# Nanobody substitutions at a cyclophilin-like surface

The target is a cyclophilin-like domain-containing protein from Alphaproteobacteria.

Target sequence: MAQDRILISSEWGNVTAELADNAAVDALVRMLPITIGMRDHLRQEKTGNLPEALPEAPRQRDFSAGTLGLWGSDDFVIYYRSGRVPQPGIVILGTVTGDDSIFDCPGSIAVQLQRVR

Starting nanobody: QVQLQESGGGLVQAGGSLRLSCAASGYTVSDNDNGWYRQAPGKEREFVAAIRWDGSTVYADSVKGRFTISRDNAKNTVYLQMNSLKPEDTAVYYCAALVYRGVYPKFYWGQGTQVTVSS

Co-folded model of the target and the binder:
Amino acid sequence: MAQDRILISSEWGNVTAELADNAAVDALVRMLPITIGMRDHLRQEKTGNLPEALPEAPRQRDFSAGTLGLWGSDDFVIYYRSGRVPQPGIVILGTVTGDDSIFDCPGSIAVQLQRVR
Amino acid sequence: QVQLQESGGGLVQAGGSLRLSCAASGYTVSDNDNGWYRQAPGKEREFVAAIRWDGSTVYADSVKGRFTISRDNAKNTVYLQMNSLKPEDTAVYYCAALVYRGVYPKFYWGQGTQVTVSS
């Protein structure tokens, strides 16, 4: 399967991401475009809830800056710092291919997720 | 079940020092991410410092070199050592935690402790 890409748009700027290849990503792509409100956790991540739950996919504990992750079934995360989390970990949804540092700031932001042709 | 209790606030002269403490219960400090925010009257709550589970730290630019975040794992407590205090550091300081449990991490706040820096 070809790697899908998305555009993540916000008032702070736009970045693209390459999506992973798993069932959660497949379901995410089918709901695009969406707009979600995101909040900041301890200058590590932006997080916000998807409008619909995603199916399960394999989880892992390690992630790099630029990772798009999923906690539970609907808690979408943009990590702008690398890290490791305890079990059960996160589903990897994709990786930002541009400058993820636009999210490395305090505060909440609305983002739009949409497919890139 | 998760509780964060700040202490150590008070009135201090400019140039002075204070150490804030955050006693945590319901989770293990060394397994999670912990931090401090502050809110001055009429302003939004702003990030001050964090210490991650791996011991790495991050600071707001306005406090770098003056404030130090640390933890005592045996006491399950997070500290903020504040040196070279300025009147603009006057705020309510809140302990915060990002606690990883189950499939959802959850963010918690303390009740806040007042720090007042007089000129």

The site spans target strands carrying His41, Gln44, Trp71 and Asp75, and loops carrying Leu42, Arg43, Arg61 and the stretch from Arg81 to Pro86. Numbering is sequential along each chain, with no antibody scheme. All structures and binding effects here are predictions and may be mistaken. Each design makes substitutions in the incumbent, the best nanobody so far, and is compared with it.

## CDR3 and the Leu42 patch of the target

Binder Tyr100 hydrogen-bonds to target Gln44 and rests against Trp71, Val85 and Pro86, while binder Tyr104 meets target Gly72, Ser73 and Asp75. How does Tyr100Asn/Tyr104Arg fare?

Result: It ranks worse, with no reliable binding arrangement. Lost aromatic surface is a plausible cause, though neither substitution is isolated.

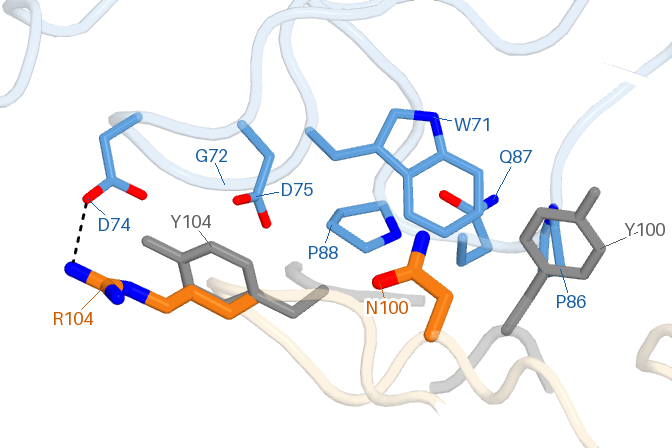
Tyr100Asn/Tyr104Arg near target Trp71, Asp75 and Pro86, with old side chains gray, new ones orange and target residues blue. Only one of the repeated predictions is pictured each time, with dashes for its possible hydrogen bonds; the text counts only contacts that most of the models share.

Binder Phe107 lies against target His41 and Leu42. What does Phe107Arg do?

Result: The design ranks worse and cannot be placed with confidence. This patch probably prefers a nonpolar ring to a charge that is costly to bury.

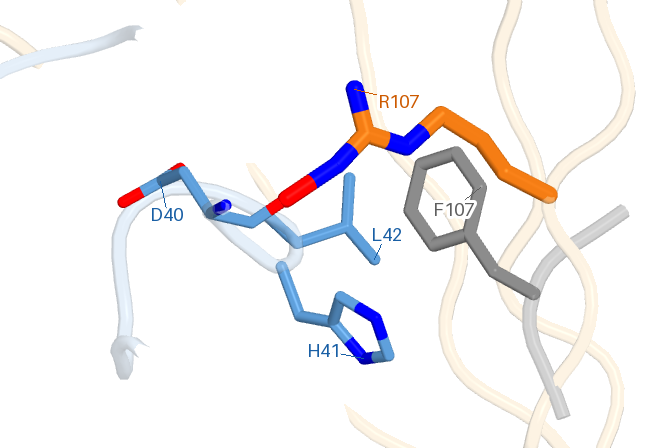
Phe107Arg beside target Asp40, His41 and Leu42.

Tyr104Thr/Phe107Asn replaces the rings touching target Gly72 and Asp75, and His41 and Leu42, respectively. How does it compare?

Result: It ranks worse, and its placement is uncertain. Small polar side chains may leave these surfaces poorly covered.

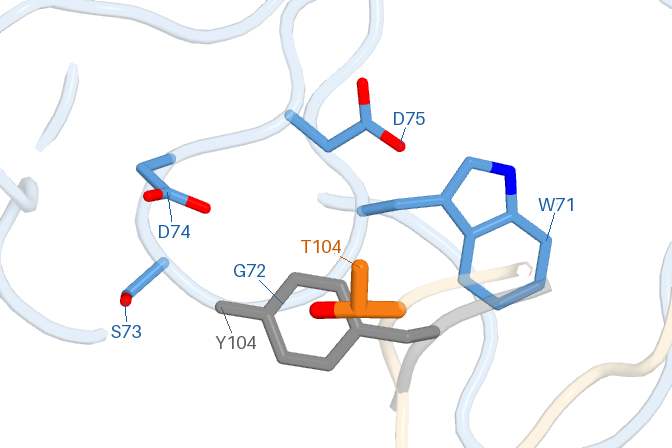
Tyr104Thr beside the target stretch from Trp71 to Asp75.

Binder Ala50 touches target Leu42, and binder Pro105 touches target Trp71. What follows from Ala50Trp/Pro105Val?

Result: The pair ranks worse, without a dependable model of the complex. Tryptophan may crowd target Leu42, but the valine could also contribute.

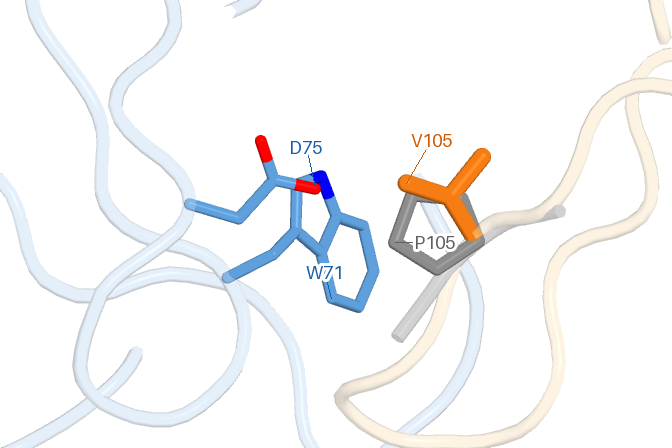
Pro105Val, overlaid on the earlier design's pose, near target Trp71 and Asp75.

## CDR2 and its neighboring loops

Binder Val58 only grazes target Leu42 and Arg81. Where does Val58Asn rank?

Result: It ranks better and becomes the incumbent. The asparagine hydrogen-bonds to the backbone of target Arg43 and lies against Arg81. Its amide likely helps by supplying a bond that valine's side chain cannot make.

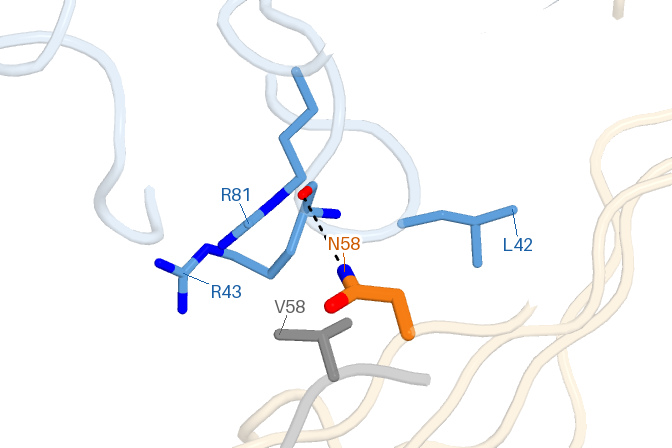
Val58Asn among target Leu42, Arg43 and Arg81.

Binder Arg52 hydrogen-bonds to target Gln44 and the Ser82 backbone, while binder Pro105 meets target Trp71. What about Arg52Gly/Pro105Thr?

Result: This design ranks worse. Threonine still touches target Trp71, but glycine makes no lasting contact, and CDR3 loses contacts with target Gly72 while gaining others. Removing the arginine side chain may explain part of the drop.

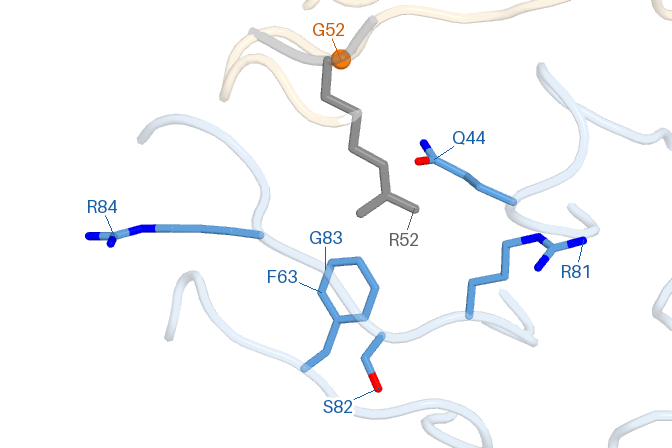
Arg52Gly near target Gln44, Arg81 and Ser82.

## CDR1 with CDR3

Binder Asp33 hydrogen-bonds to target Gln44, and binder Tyr100 now leans on target Trp71 and Pro86. How does Asp33Asn/Tyr100Asn fare?

Result: It ranks far worse, with no trustworthy placement. Both designs containing Tyr100Asn fall behind, which suggests that the ring matters without proving it.

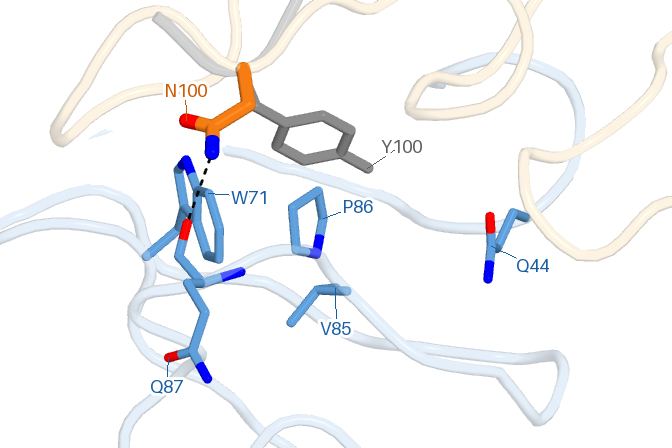
Tyr100Asn near target Gln44, Trp71 and Pro86.

Asp33His/Leu98Tyr/Pro105Leu changes residues that touch target Gln44, His41 and Trp71, respectively. What happens?

Result: The combination ranks far worse, and its contacts cannot be read reliably. The larger side chains may overcrowd the interface.

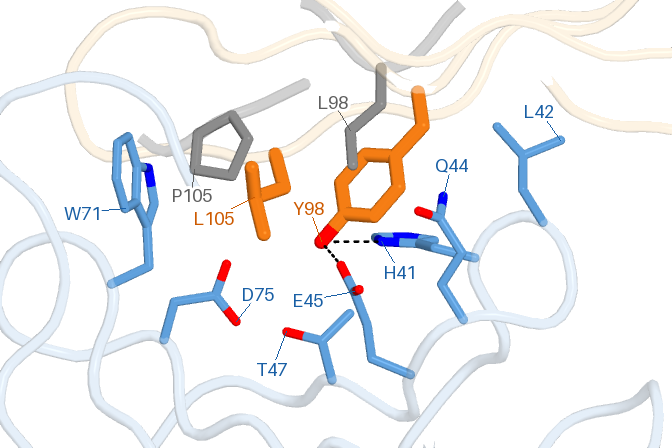
Leu98Tyr/Pro105Leu near target His41, Glu45 and Trp71.

Asp33Ser/Phe107Asn alters the hydrogen-bond partner of target Gln44 and the ring against target His41 and Leu42. Where does it land?

Result: It ranks far worse, with no settled binding geometry. Every design that trades binder Phe107 for a polar residue loses ground, consistent with a need for nonpolar contact there.

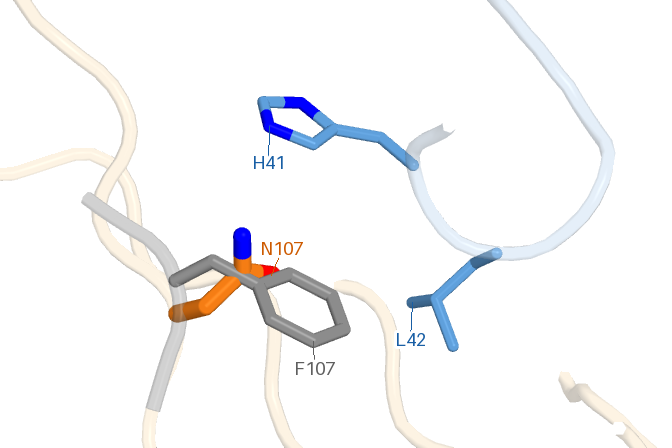
Phe107Asn beside target His41 and Leu42.

## The CDR2 tip and CDR3

Binder Arg52 bonds to target Gln44 and Ser82. Binder Trp53 covers target Arg84, Val85 and Pro86 and hydrogen-bonds to the Arg84 backbone. What does Arg52Tyr/Trp53Met do?

Result: The pair ranks better and is carried forward. Tyrosine hydrogen-bonds to the target Leu42 backbone and lies against Gln44 and Arg81, while methionine keeps contact with target Val85 and Pro86. The backbone of binder Thr57 gains a bond to target Arg81. These gains apparently outweigh the losses, including CDR3 contacts with target Gly72 and Ser73.

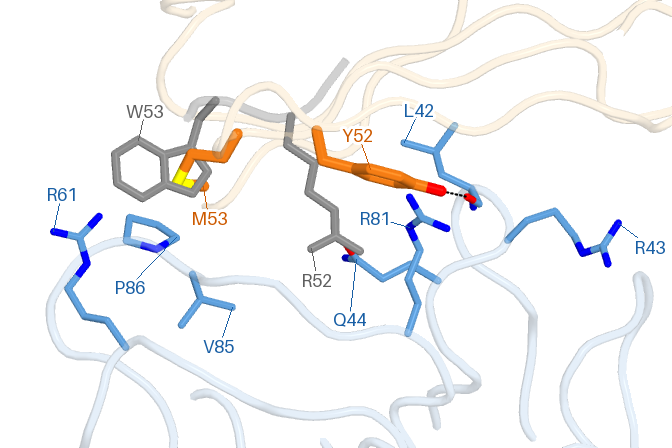
Arg52Tyr/Trp53Met near target Leu42, Gln44, Arg81 and Pro86.

Binder Tyr52 now bonds to the target Leu42 backbone, and binder Val103 skims the target from Trp71 to Asp75. How does Tyr52Met/Val103Thr compare?

Result: It ranks worse. Methionine touches target Leu42 and Gln44 but lacks the bonding hydroxyl, and binder Thr57 and Asn58 lose contact with target Arg81. New bonds, including one between the threonine and target Gly72 backbones, seem not to compensate.

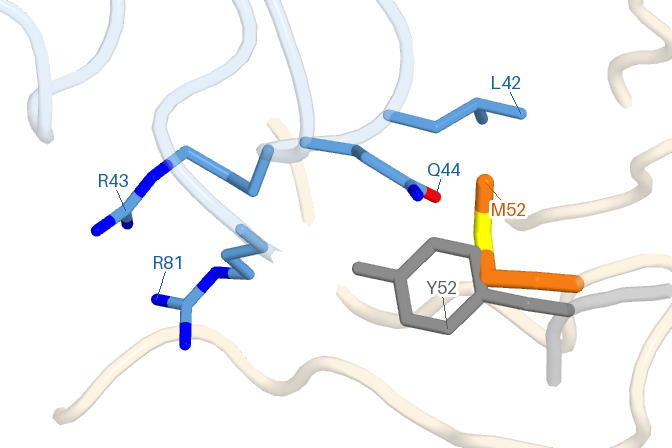
Tyr52Met near target Leu42, Gln44 and Arg81.

Binder Met53 rests on target Val85 and Pro86, and binder Tyr104 now touches target Asn49. What comes of Met53Phe/Tyr104Ser?

Result: Ranking far better, this becomes the incumbent. Phenylalanine extends the contact to target Arg61 and Arg84, and serine hydrogen-bonds to target Asp75. A flat ring suits arginine surfaces and a hydroxyl suits a carboxylate, so either or both may be responsible.

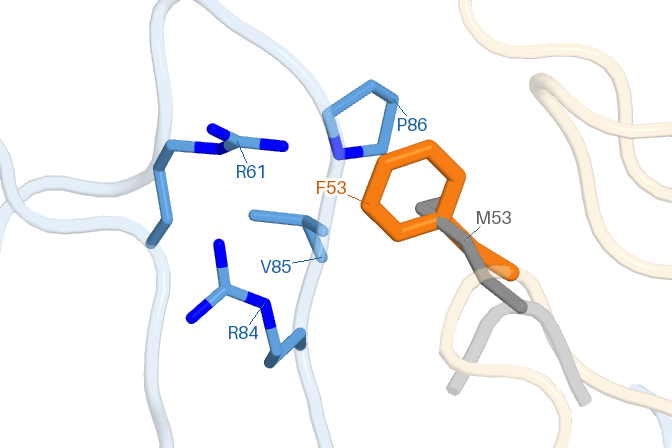
Met53Phe among target Arg61, Arg84, Val85 and Pro86.

## The target strands and the rim

Binder Leu98 contacts target His41, while binder Pro105 contacts target Trp71 and Asp75. How does Leu98Lys/Pro105Ile fare?

Result: It ranks about the same and is not kept. Lysine adds a salt bridge to target Glu45, and isoleucine a backbone hydrogen bond to target Asp75. The cost of stripping water from charged groups may offset these gains.

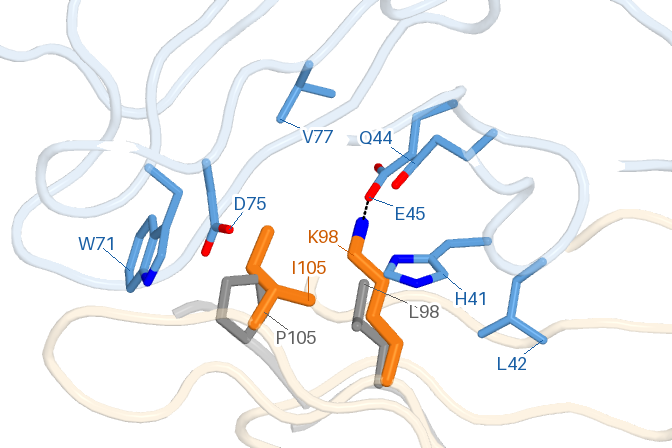
Leu98Lys/Pro105Ile near target His41, Glu45, Trp71 and Asp75.

Binder Gly35, Ser56 and Val103 only brush target Leu42, Arg81 and the Gly72 region, respectively. What does Gly35Met/Ser56Tyr/Val103Asn do?

Result: It ranks far worse, yielding no credible complex. The light original contacts do not explain this, though there may be no room for the added bulk.

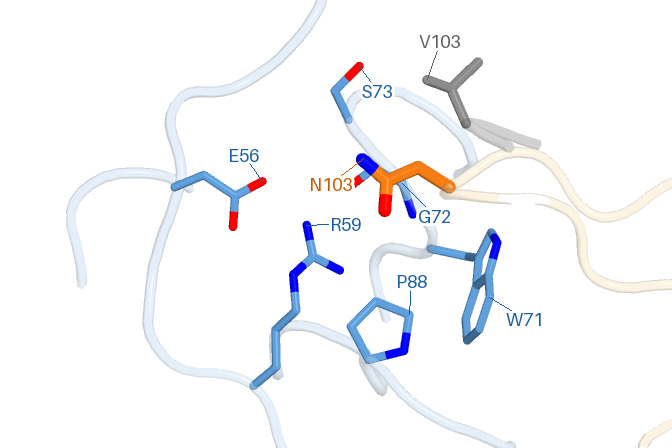
Val103Asn, overlaid on the earlier design's pose, near target Trp71, Gly72 and Ser73.

Binder Thr57 hydrogen-bonds through its backbone to target Arg81. Where does Thr57Gln rank?

Result: It is about level, and the incumbent stays. The bond persists, presumably because it does not depend on the side chain.

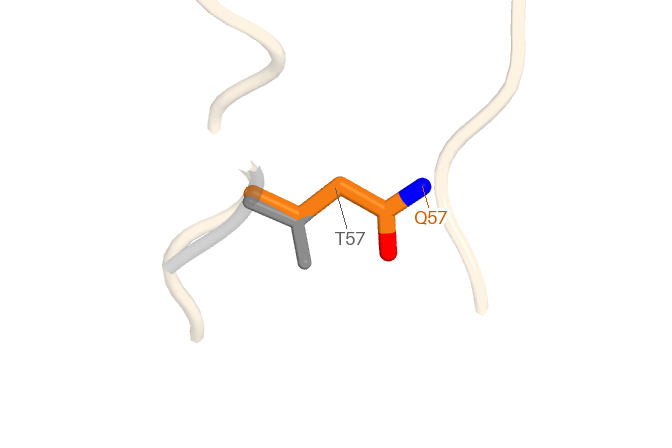
Thr57Gln, with no target residue near enough to draw.

Binder Thr57 and Asn58 contact target Arg81, the asparagine also bonds to the target Arg43 backbone, and binder Val103 grazes target Gly72. What about Thr57Gln/Asn58Asp/Val103Tyr?

Result: The rank is essentially unchanged, so the incumbent remains. Aspartate forms a salt bridge with target Arg43 and tyrosine bonds backbone to backbone with target Gly72, but the asparagine's contacts go, and binder Pro105 leaves target Asp75. This looks like an even trade.

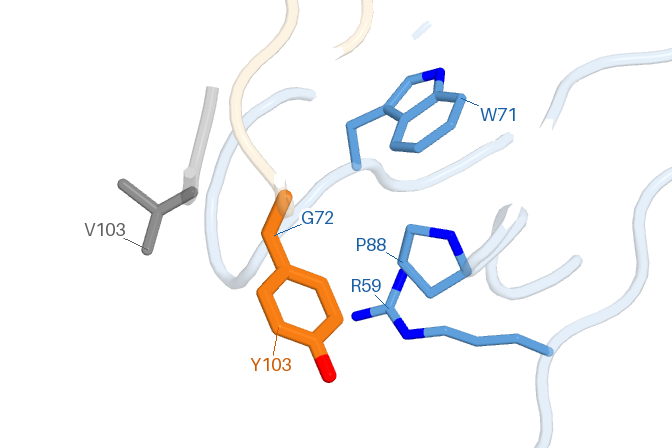
Val103Tyr near target Arg59, Trp71, Gly72 and Pro88.

## Around target Arg61 and Pro86

Binder Asp31 scarcely reaches target Pro86, binder Phe53 covers target Arg61 and Arg84 through Pro86, and binder Pro105 meets target Trp71 and Asp75. How does Asp31Gln/Phe53Tyr/Pro105Met compare?

Result: It ranks better and takes over as incumbent. Tyrosine adds a hydrogen bond to target Arg61. Methionine reaches target Thr47 and makes a backbone bond to Asp75, plausibly using the amide hydrogen that proline lacks. Glutamine stays peripheral, though no substitution's share is isolated.

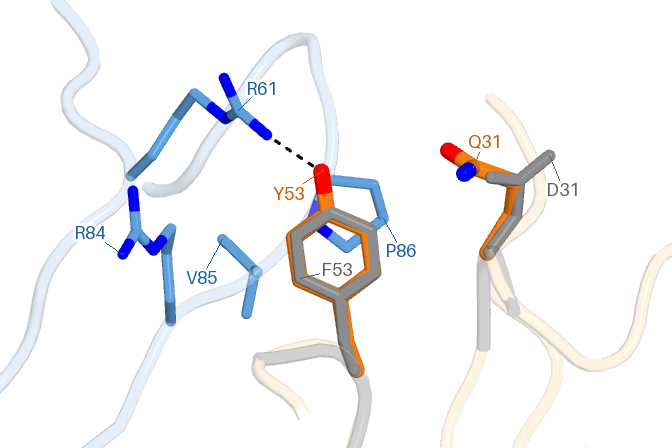
Asp31Gln/Phe53Tyr near target Arg61, Arg84 and Pro86.

Binder Gln31 grazes target Pro86, while binder Tyr52 and Tyr53 bond to the target Leu42 backbone and Arg61, respectively. What follows from Gln31Asp/Tyr52Arg/Tyr53Phe?

Result: The design ranks worse. Arginine bonds to target Gln44 and Ser82 again, but both tyrosine bonds vanish, as do the contacts of binder Thr57 and Asn58 with target Arg81 and Arg43. The tyrosines may therefore support a wider CDR2 network.

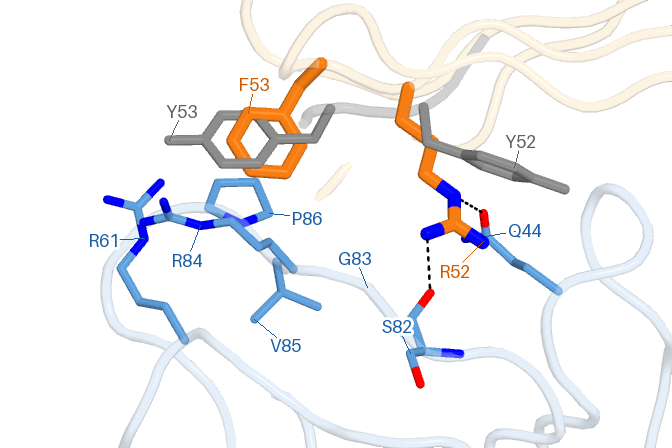
Tyr52Arg/Tyr53Phe near target Gln44, Arg61, Ser82 and Pro86.

## The whole interface

The best design carries Asp31Gln/Arg52Tyr/Trp53Tyr/Val58Asn/Tyr104Ser/Pro105Met. It ranks far better than the start, and its interface is predicted with confidence.

Final sequence: QVQLQESGGGLVQAGGSLRLSCAASGYTVSQNDNGWYRQAPGKEREFVAAIYYDGSTNYADSVKGRFTISRDNAKNTVYLQMNSLKPEDTAVYYCAALVYRGVSMKFYWGQGTQVTVSS

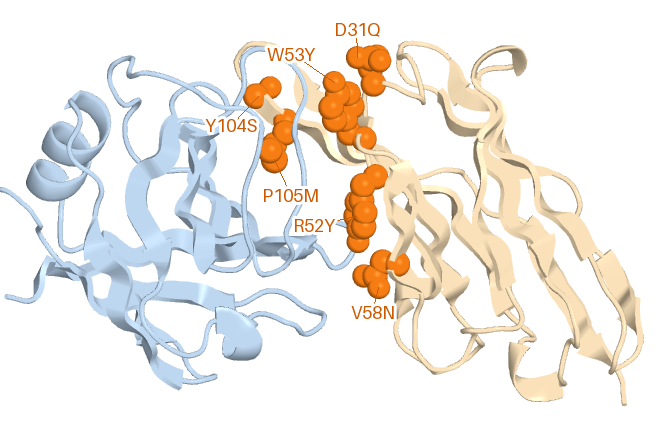
The final complex, with the target pale blue, the binder pale orange and side chains that differ from the start as orange spheres.

The predictions favor a binder that surrounds target His41 and Leu42 with largely nonpolar side chains: binder Tyr37, Phe47, Ala50, Leu98 and Phe107, although lysine appears tolerable at 98. In CDR2 they favor rings that also hydrogen-bond, with Tyr52 reaching the target Leu42 backbone and Tyr53 reaching target Arg61, along with a small polar residue at 58 facing target Arg43. In CDR3 they favor aromatic Tyr100 against target Trp71 and Pro86, with small Ser104 and flexible, nonpolar Met105 near target Trp71 and Asp75.

The clearest thing to avoid is arginine at binder position 107. Combined substitutions also caution against small polar residues at 100 or 107, bulk at 35, 50 or 56, glycine at 52, and replacing binder Asp33. An added salt bridge does not necessarily improve predicted binding, so each new contact should be weighed against those it displaces.